# Mutating a minibinder against a DUF4890 protein

The target is a DUF4890 domain-containing protein from Bacteroidota, or possibly one domain of it.

Target sequence: MKKLLLVLAMTFMTGLVFSQKSPGKLTPMSGITLTKDQRAKINEVNKNVVKQIEAIKADSNLSKREKFEKTREVREGQEESIKKLLTPEQYAKRQENIEKIKTQKEN

Starting binder: SSSSSSEEEIDEIFDAILKALDILIKIAKNNKNDDDLMNAIDYVLLIIFEAAEKAEAKLKKKKKK

Computed backbone of the complex, before any changes:
Amino acid sequence: MKKLLLVLAMTFMTGLVFSQKSPGKLTPMSGITLTKDQRAKINEVNKNVVKQIEAIKADSNLSKREKFEKTREVREGQEESIKKLLTPEQYAKRQENIEKIKTQKEN
Amino acid sequence: SSSSSSEEEIDEIFDAILKALDILIKIAKNNKNDDDLMNAIDYVLLIIFEAAEKAEAKLKKKKKK
């Protein structure tokens, strides 16, 4: 059925909640204190992610499937960059947060 | 299999993902706070690709053999 559309609608609502100051929301970076340098470099990574996704969307030579696969590669590159910028302890916490988020929808 | 309905379902999934990425881009361009943007990008992409993997797994279960 259209469970993917429901999940994407929930994702859209999550974006609105972040804009409306949703306190205590668990995210992959919850509870991780970043240095000034780490924060600046991660912000640079995220700005590049947005630029790459914009370029993929605007490329009329790509099919929908090709756009999806290229976006998957951008996501993988983002994760690799974040892993390099975090300490092992910070990255372990990120992994723990991700697992908690994945298990929350079992209810 | 008489017709390729699974190909249409995959196309609907990709279209929904692309629309969600458009929303993410709009949020990023209107950002007021870099920390909120970082958290939104992380969370949205995580949910999108986990949902896509689950959808792909369901389609594989329906294929012959």
């Amino acid at each position: 059925m259209k469970k993917l559309l429901l999940v994407l609608a929930m994702t859209f609502m999550t974006g609105l909640v972040f804009s409306q100051k949703s306190p205590g929301k668990l995210t992959p970076m919850s509870g991780i204190t970043l240095t000034k340098d780490q924060r600046a470099k991660i912000n640079e990574v995220n700005k590049n992610v947005v630029k790459q996704i914009e370029a993929i969307k605007a490329d009329s030579n790509l099919s929908k499937r090709e756009k999806f696969e290229k976006t998957r590669e951008v996501r993988e590159g983002q994760e690799e960059s974040i892993k390099k910028l975090l300490t092992p302890e910070q990255y372990a916490k990120r992994q723990e947060n991700i697992e908690k988020i994945k298990t929350q929808k079992e209810n | 299999s008489s017709s390729s309905s699974s190909e249409e379902e995959i196309d609907e999934i990709f279209d929904a993902i692309l629309k969600a990425l458009d929303i993410l881009i709009k949020i990023a361009k209107n950002n007021k706070n870099d920390d909120d943007l970082m958290n939104a990008i992380d969370y949205v992409l995580l949910i999108i690709f986990e949902a896509a993997e689950k959808a792909e797994a369901k389609l594989k279960k329906k294929k012959k053999k």

Every structure here is computed, and every effect on binding is a prediction, not a measurement.

## Step 1

Problem: L18→I/D42→G/Y43→F: good idea or bad idea for binding?

Solution: Bad idea; predicted binding drops. Binder D42 touches target P28, hydrogen-bonds to Q78 and forms a salt bridge with R94. Glycine supplies none of this and tends to destabilize helices, making it the likeliest culprit. However, binder I18 and F43 also change contacts, and the whole binder shifts. The starting design remains the incumbent, the best so far.

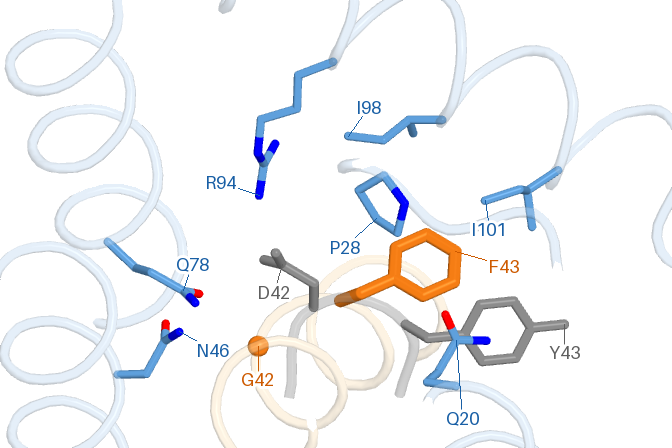
Y43→F and D42→G near target P28, Q78, R94 and I101, with old side chains gray, new ones orange and target residues blue. These views use one predicted model apiece and draw its polar contacts as dashes; the discussion ignores those that don't recur across predictions.

## Step 2

Problem: How does D11→L/A28→V rate as a modification?

Solution: Neutral, most likely, for predicted binding, so the incumbent stays. Binder position 11 trades a salt bridge with target K64 for packing against R65, while position 28 touches target V50 either way. That salt bridge may be dispensable, or the new packing may compensate.

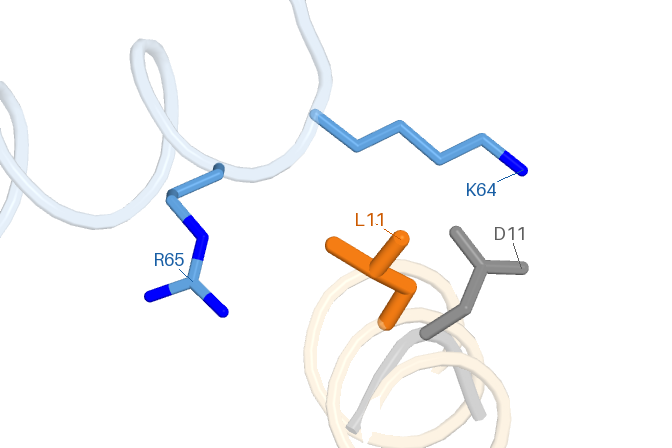
D11→L beside target K64 and R65.

## Step 3

Problem: Is L18→E/N31→H/L46→V an improvement over the incumbent?

Solution: Yes, a predicted improvement, and all three mutations carry forward. The binder's loop gains a contact between H31 and target S19. The smaller binder V46 still reaches target I98 and I101, while E18 only grazes K67, which leucine packs against. Binder D35 also gains a hydrogen bond to target N43. No single mutation can claim the credit.

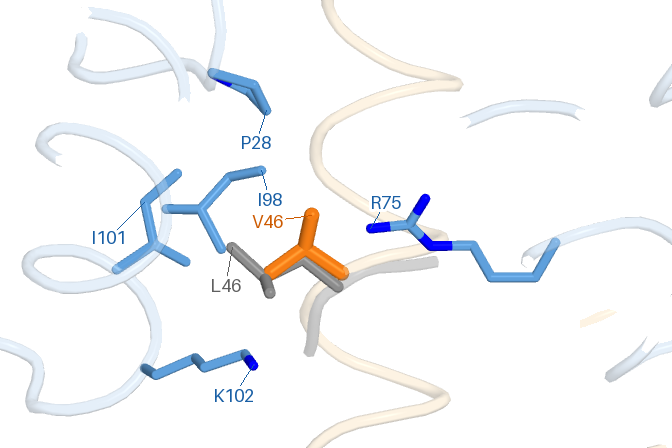
L46→V near target I98 and I101.

## Step 4

Problem: In the model, does Y43→R/E50→H tighten or loosen the complex?

Solution: It tightens the modelled complex, and this becomes the incumbent. On the binder's second helix, position 43 gives up packing against target T14 and I101; arginine instead hydrogen-bonds to the L26 backbone and pairs with E106. Binder H50 keeps the contact with target K102 and adds a hydrogen bond to its backbone. Both side chains can donate to backbone carbonyls, which may explain the gain.

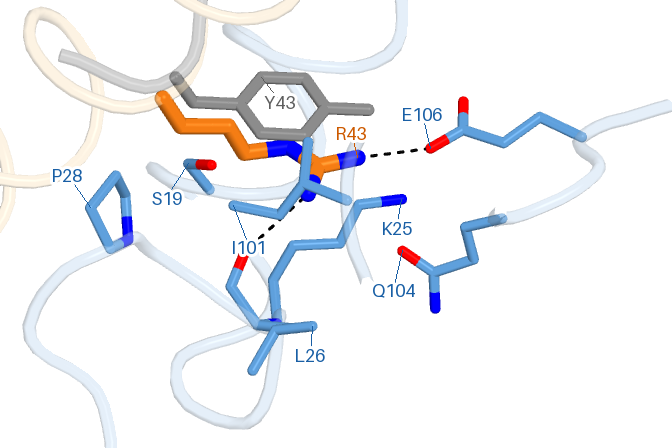
Y43→R near target L26, I101 and E106.

## Step 5

Problem: Is D35→E/E56→K a good idea or a bad one?

Solution: A bad one; expected affinity falls, and the incumbent stays. Binder E35 retains the salt bridge with target R39 but loses aspartate's hydrogen bond to N43. At the other end of the helix, reversing the charge at 56 removes a salt bridge with target R72. Either loss could matter.

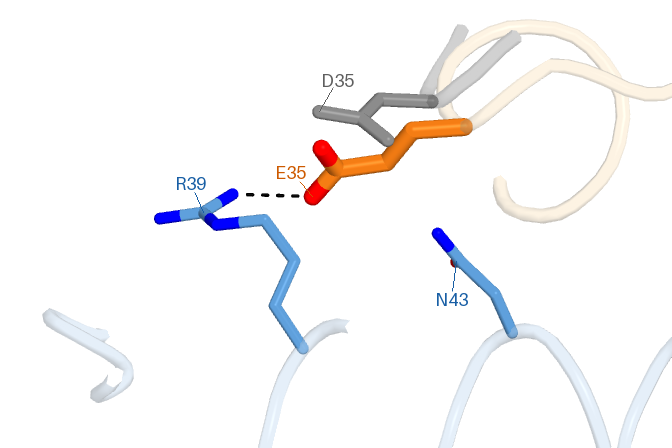
D35→E beside target R39 and N43.

## Step 6

Problem: How would you rate A20→V/L45→W/V46→D?

Solution: Harmful, most likely, to predicted binding; none is kept. Contacts do appear: binder V20 meets target F12, and W45 lies against V49, T71, V74 and R75 and hydrogen-bonds to Q78. But binder D46 leaves the hydrophobic target residues I98 and I101 to pair with K105, and the binder moves. Added bulk or a charge at a greasy patch may spoil the fit.

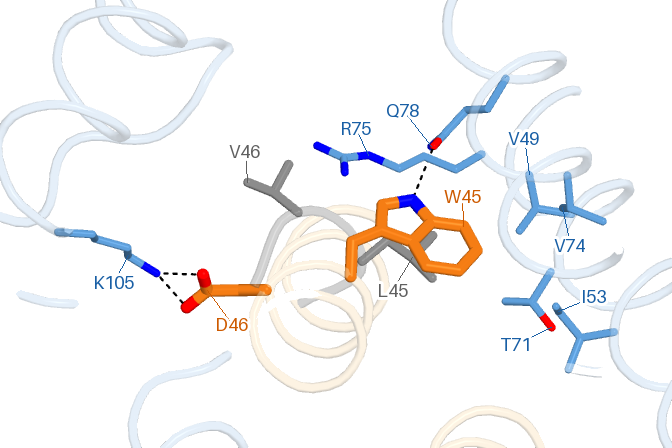
L45→W and V46→D among target V49, T71, R75, Q78 and K105.

## Step 7

Problem: Does F14→E/I27→L/M38→Y improve on the incumbent?

Solution: No, it is predicted to be on par, and is not adopted. Binder E14 keeps phenylalanine's target neighbours K64, R65 and F68, adding a salt bridge with R65. Binder L27 reaches target L16. Y38 covers target N43, N46 and K47 as methionine does, though a backbone hydrogen bond to N46 disappears. Gains and losses may cancel.

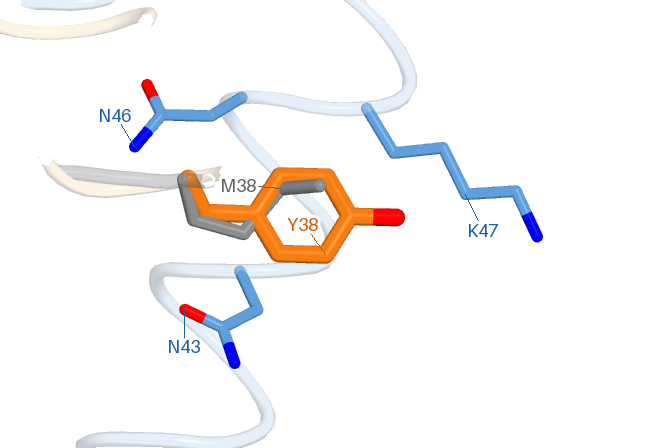
M38→Y against target N43, N46 and K47.

## Step 8

Problem: Does E18→L/F49→W/A51→S tighten or loosen the modelled complex?

Solution: It tightens it in the model, giving a new incumbent. The restored binder L18 packs against target K64 and K67, and a backbone hydrogen bond links it to K57. Binder W49 occupies phenylalanine's site among target F68, T71, R72 and R75, where a broader ring may suit the aromatic and arginine side chains. Binder S51 has no lasting contact, so the other two are likelier contributors.

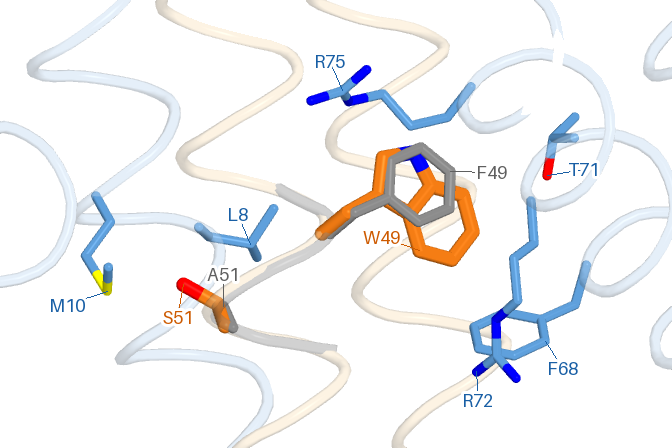
F49→W and A51→S, with target F68, T71, R72 and R75.

## Step 9

Problem: K29→R/N39→D: good idea or bad idea?

Solution: Bad idea; computed binding weakens, and the incumbent stands. Binder R29 still pairs with target E54, though without lysine's packing. Binder D39 keeps target T27 and adds M29 and a salt bridge with R39. Farther away, binder D11 loses target K64. These mixed changes do not clearly explain the decline.

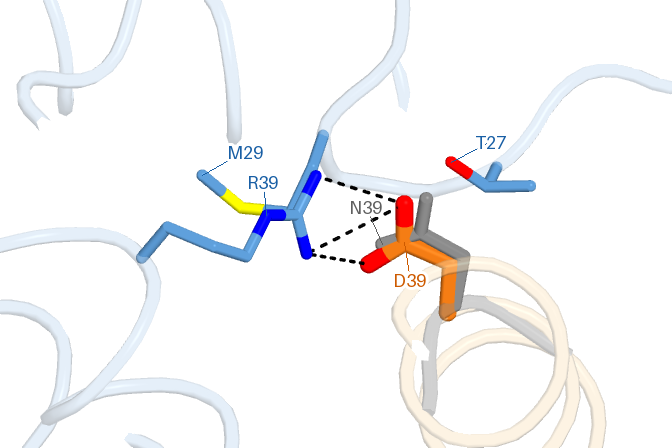
N39→D near target T27, M29 and R39.

## Step 10

Problem: How does L18→E/V44→N rate?

Solution: Harmful, most likely, to expected affinity, so both are dropped. Binder E18 forms a salt bridge with target K57 but gives up leucine's backbone hydrogen bond and its packing along K64 and K67. Binder N44 newly touches target L16, yet asparagine is a poor helix former. Leucine may suit the lysines' hydrocarbon stems, although E18 is also part of the gain in step 3, where its companions may offset a cost.

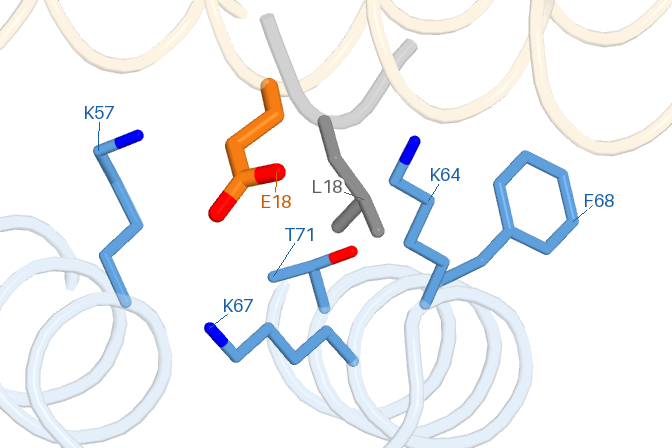
L18→E near target K57, K64 and K67.

## Step 11

Problem: Is I13→V/L18→E/W49→M an improvement?

Solution: No, it is a large predicted step backward, and the incumbent stays. Binder E18 again sacrifices packing, this time pairing with target K67. Binder M49 retains target F68, R72 and R75 but loses T71, and has no flat ring to offer. Position 13 makes only glancing contact either way. The deeper fall than in step 10 suggests that the ring matters, without isolating it.

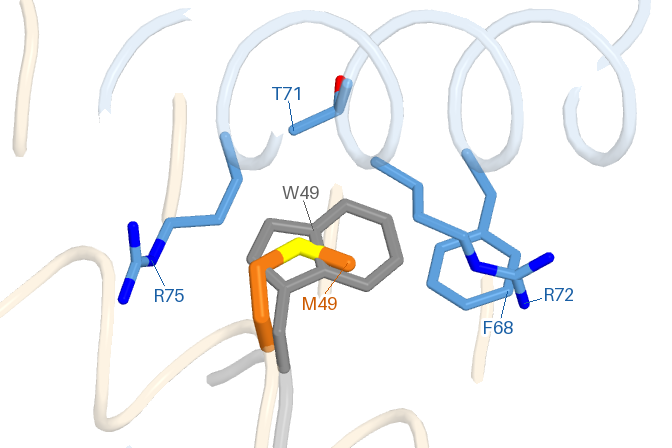
W49→M among target F68, T71, R72 and R75.

## Step 12

Problem: In the model, does E9→R/I25→V/K29→D tighten or loosen the complex?

Solution: It loosens the modelled complex greatly and is discarded. Binder K29 forms a salt bridge with target E54, whereas D29 sets acid beside acid, a plausible source of the damage. Binder V25 keeps target I53 and E54 and adds V50. Position 9 has no persistent contact before or after.

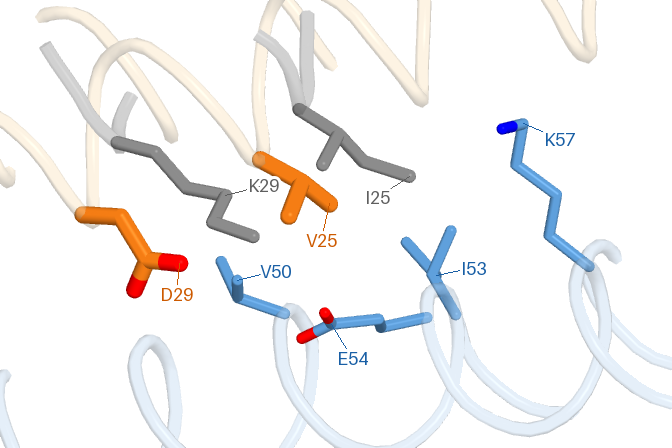
I25→V and K29→D near target V50, I53 and E54.

## Step 13

Problem: Is D15→A/A20→N/I25→V a good idea or a bad one?

Solution: A bad one; predicted affinity drops, leaving the incumbent in place. Binder A15 cannot make aspartate's salt bridge with target K64, and position 20 stays out of steady contact. Binder V25 has the same partners as in step 12. It may cost something in both steps, but the milder loss here suggests it is not the whole cause there.

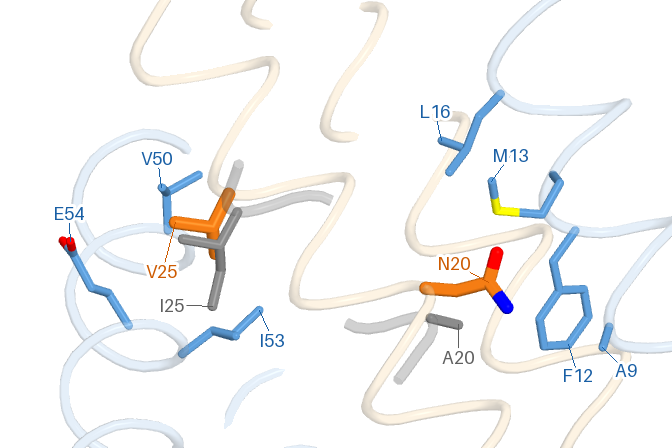
I25→V and A20→N, with target F12, V50, I53 and E54.

## Step 14

Problem: How would you rate I17→V/K62→R?

Solution: Neutral, most likely, in the model, so the incumbent is retained. Binder V17 is one carbon smaller than isoleucine and still rests against target F68. Binder position 62 stays positive and makes no regular contact. Both chemistry and contacts are largely preserved.

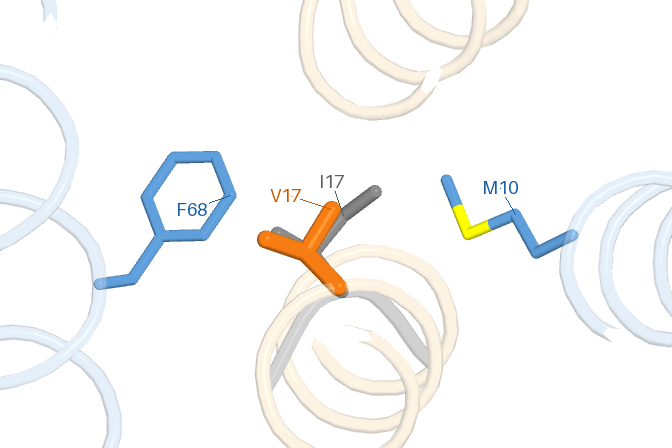
I17→V beside target F68.

## Step 15

Problem: Does I23→T/D36→N/I47→S beat the incumbent?

Solution: No, it is predicted to be a step backward and is not kept. Binder I47 packs against target I101, which the small, polar serine only brushes. Binder positions 23 and 36 lack steady contacts in both versions, and the backbone hydrogen bond between binder L18 and target K57 is lost. Reduced hydrophobic cover is one plausible cause.

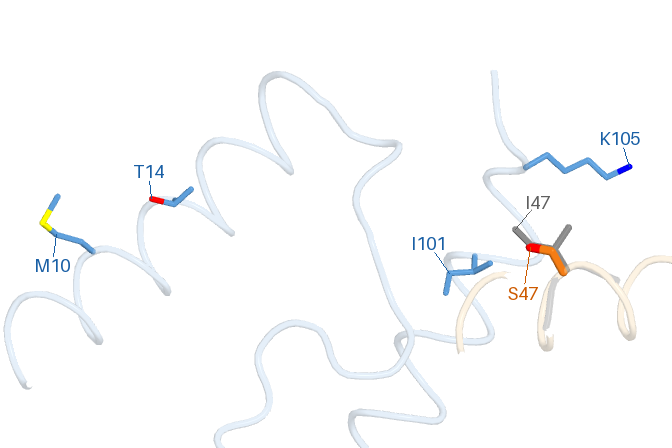
I47→S near target I101.

## Step 16

Problem: Does D15→S/D36→N/A52→Q tighten or loosen the modelled complex?

Solution: It loosens it sharply in the model, and the incumbent holds. Binder S15 replaces the salt bridge to target K64 with a hydrogen bond, and binder D11 and F14 lose their packing on that lysine. N36 only skims target Q20. Binder Q52 meets target F68 and R72 and hydrogen-bonds to the F68 backbone, but may crowd a site that alanine hardly touches.

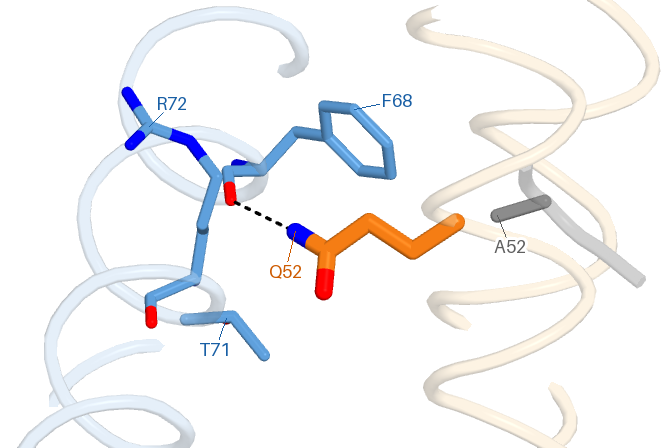
A52→Q beside target F68, T71 and R72.

## What this target wants from a binder

The best design comes from step 8 and is predicted to bind far better than the start, with a confidently modelled interface. It carries N31→H/Y43→R/L46→V/F49→W/E50→H/A51→S.

Final binder: SSSSSSEEEIDEIFDAILKALDILIKIAKNHKNDDDLMNAIDRVLVIIWHSAEKAEAKLKKKKKK

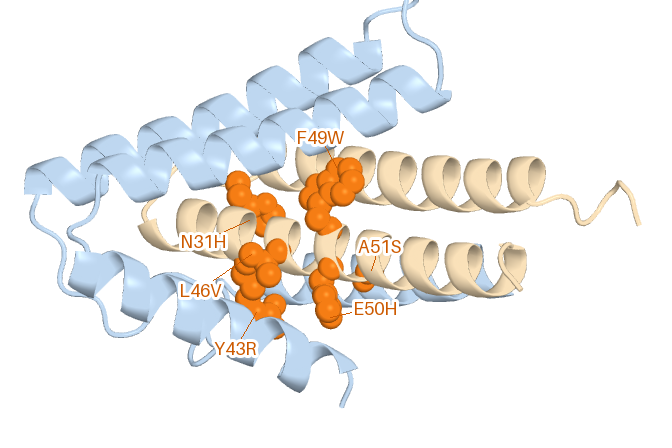
The final complex, with the target pale blue, the binder pale orange and side chains that differ from the start as orange spheres.

Because the mutations come in groups, preferences at single positions are inferences. The predictions favor a hydrophobic core on the binder: a large aromatic at 49 against target F68, T71, R72 and R75, leucine at 18 along target K64 and K67, and aliphatic residues at 46 and 47 over target I98 and I101. Binder L21 and I25 cover target I53, and either isoleucine or valine serves at 17.

Around that core, they favor complementary charges: binder D15 for target K64, K29 for E54, D42 for R94 and E56 for R72. Hydrogen bonds round out the interface, from binder D35 to target N43 and from R43 and H50 to the target's backbone. Binder positions 11, 14 and 38 appear more tolerant.

The predictions disfavor reversing or removing those paired charges, losing the ring at 49, putting polar residues at 46 or 47, and possibly adding bulk at 45 or 52. A new salt bridge or hydrogen bond is no guarantee of a gain, especially when existing packing is given up for it.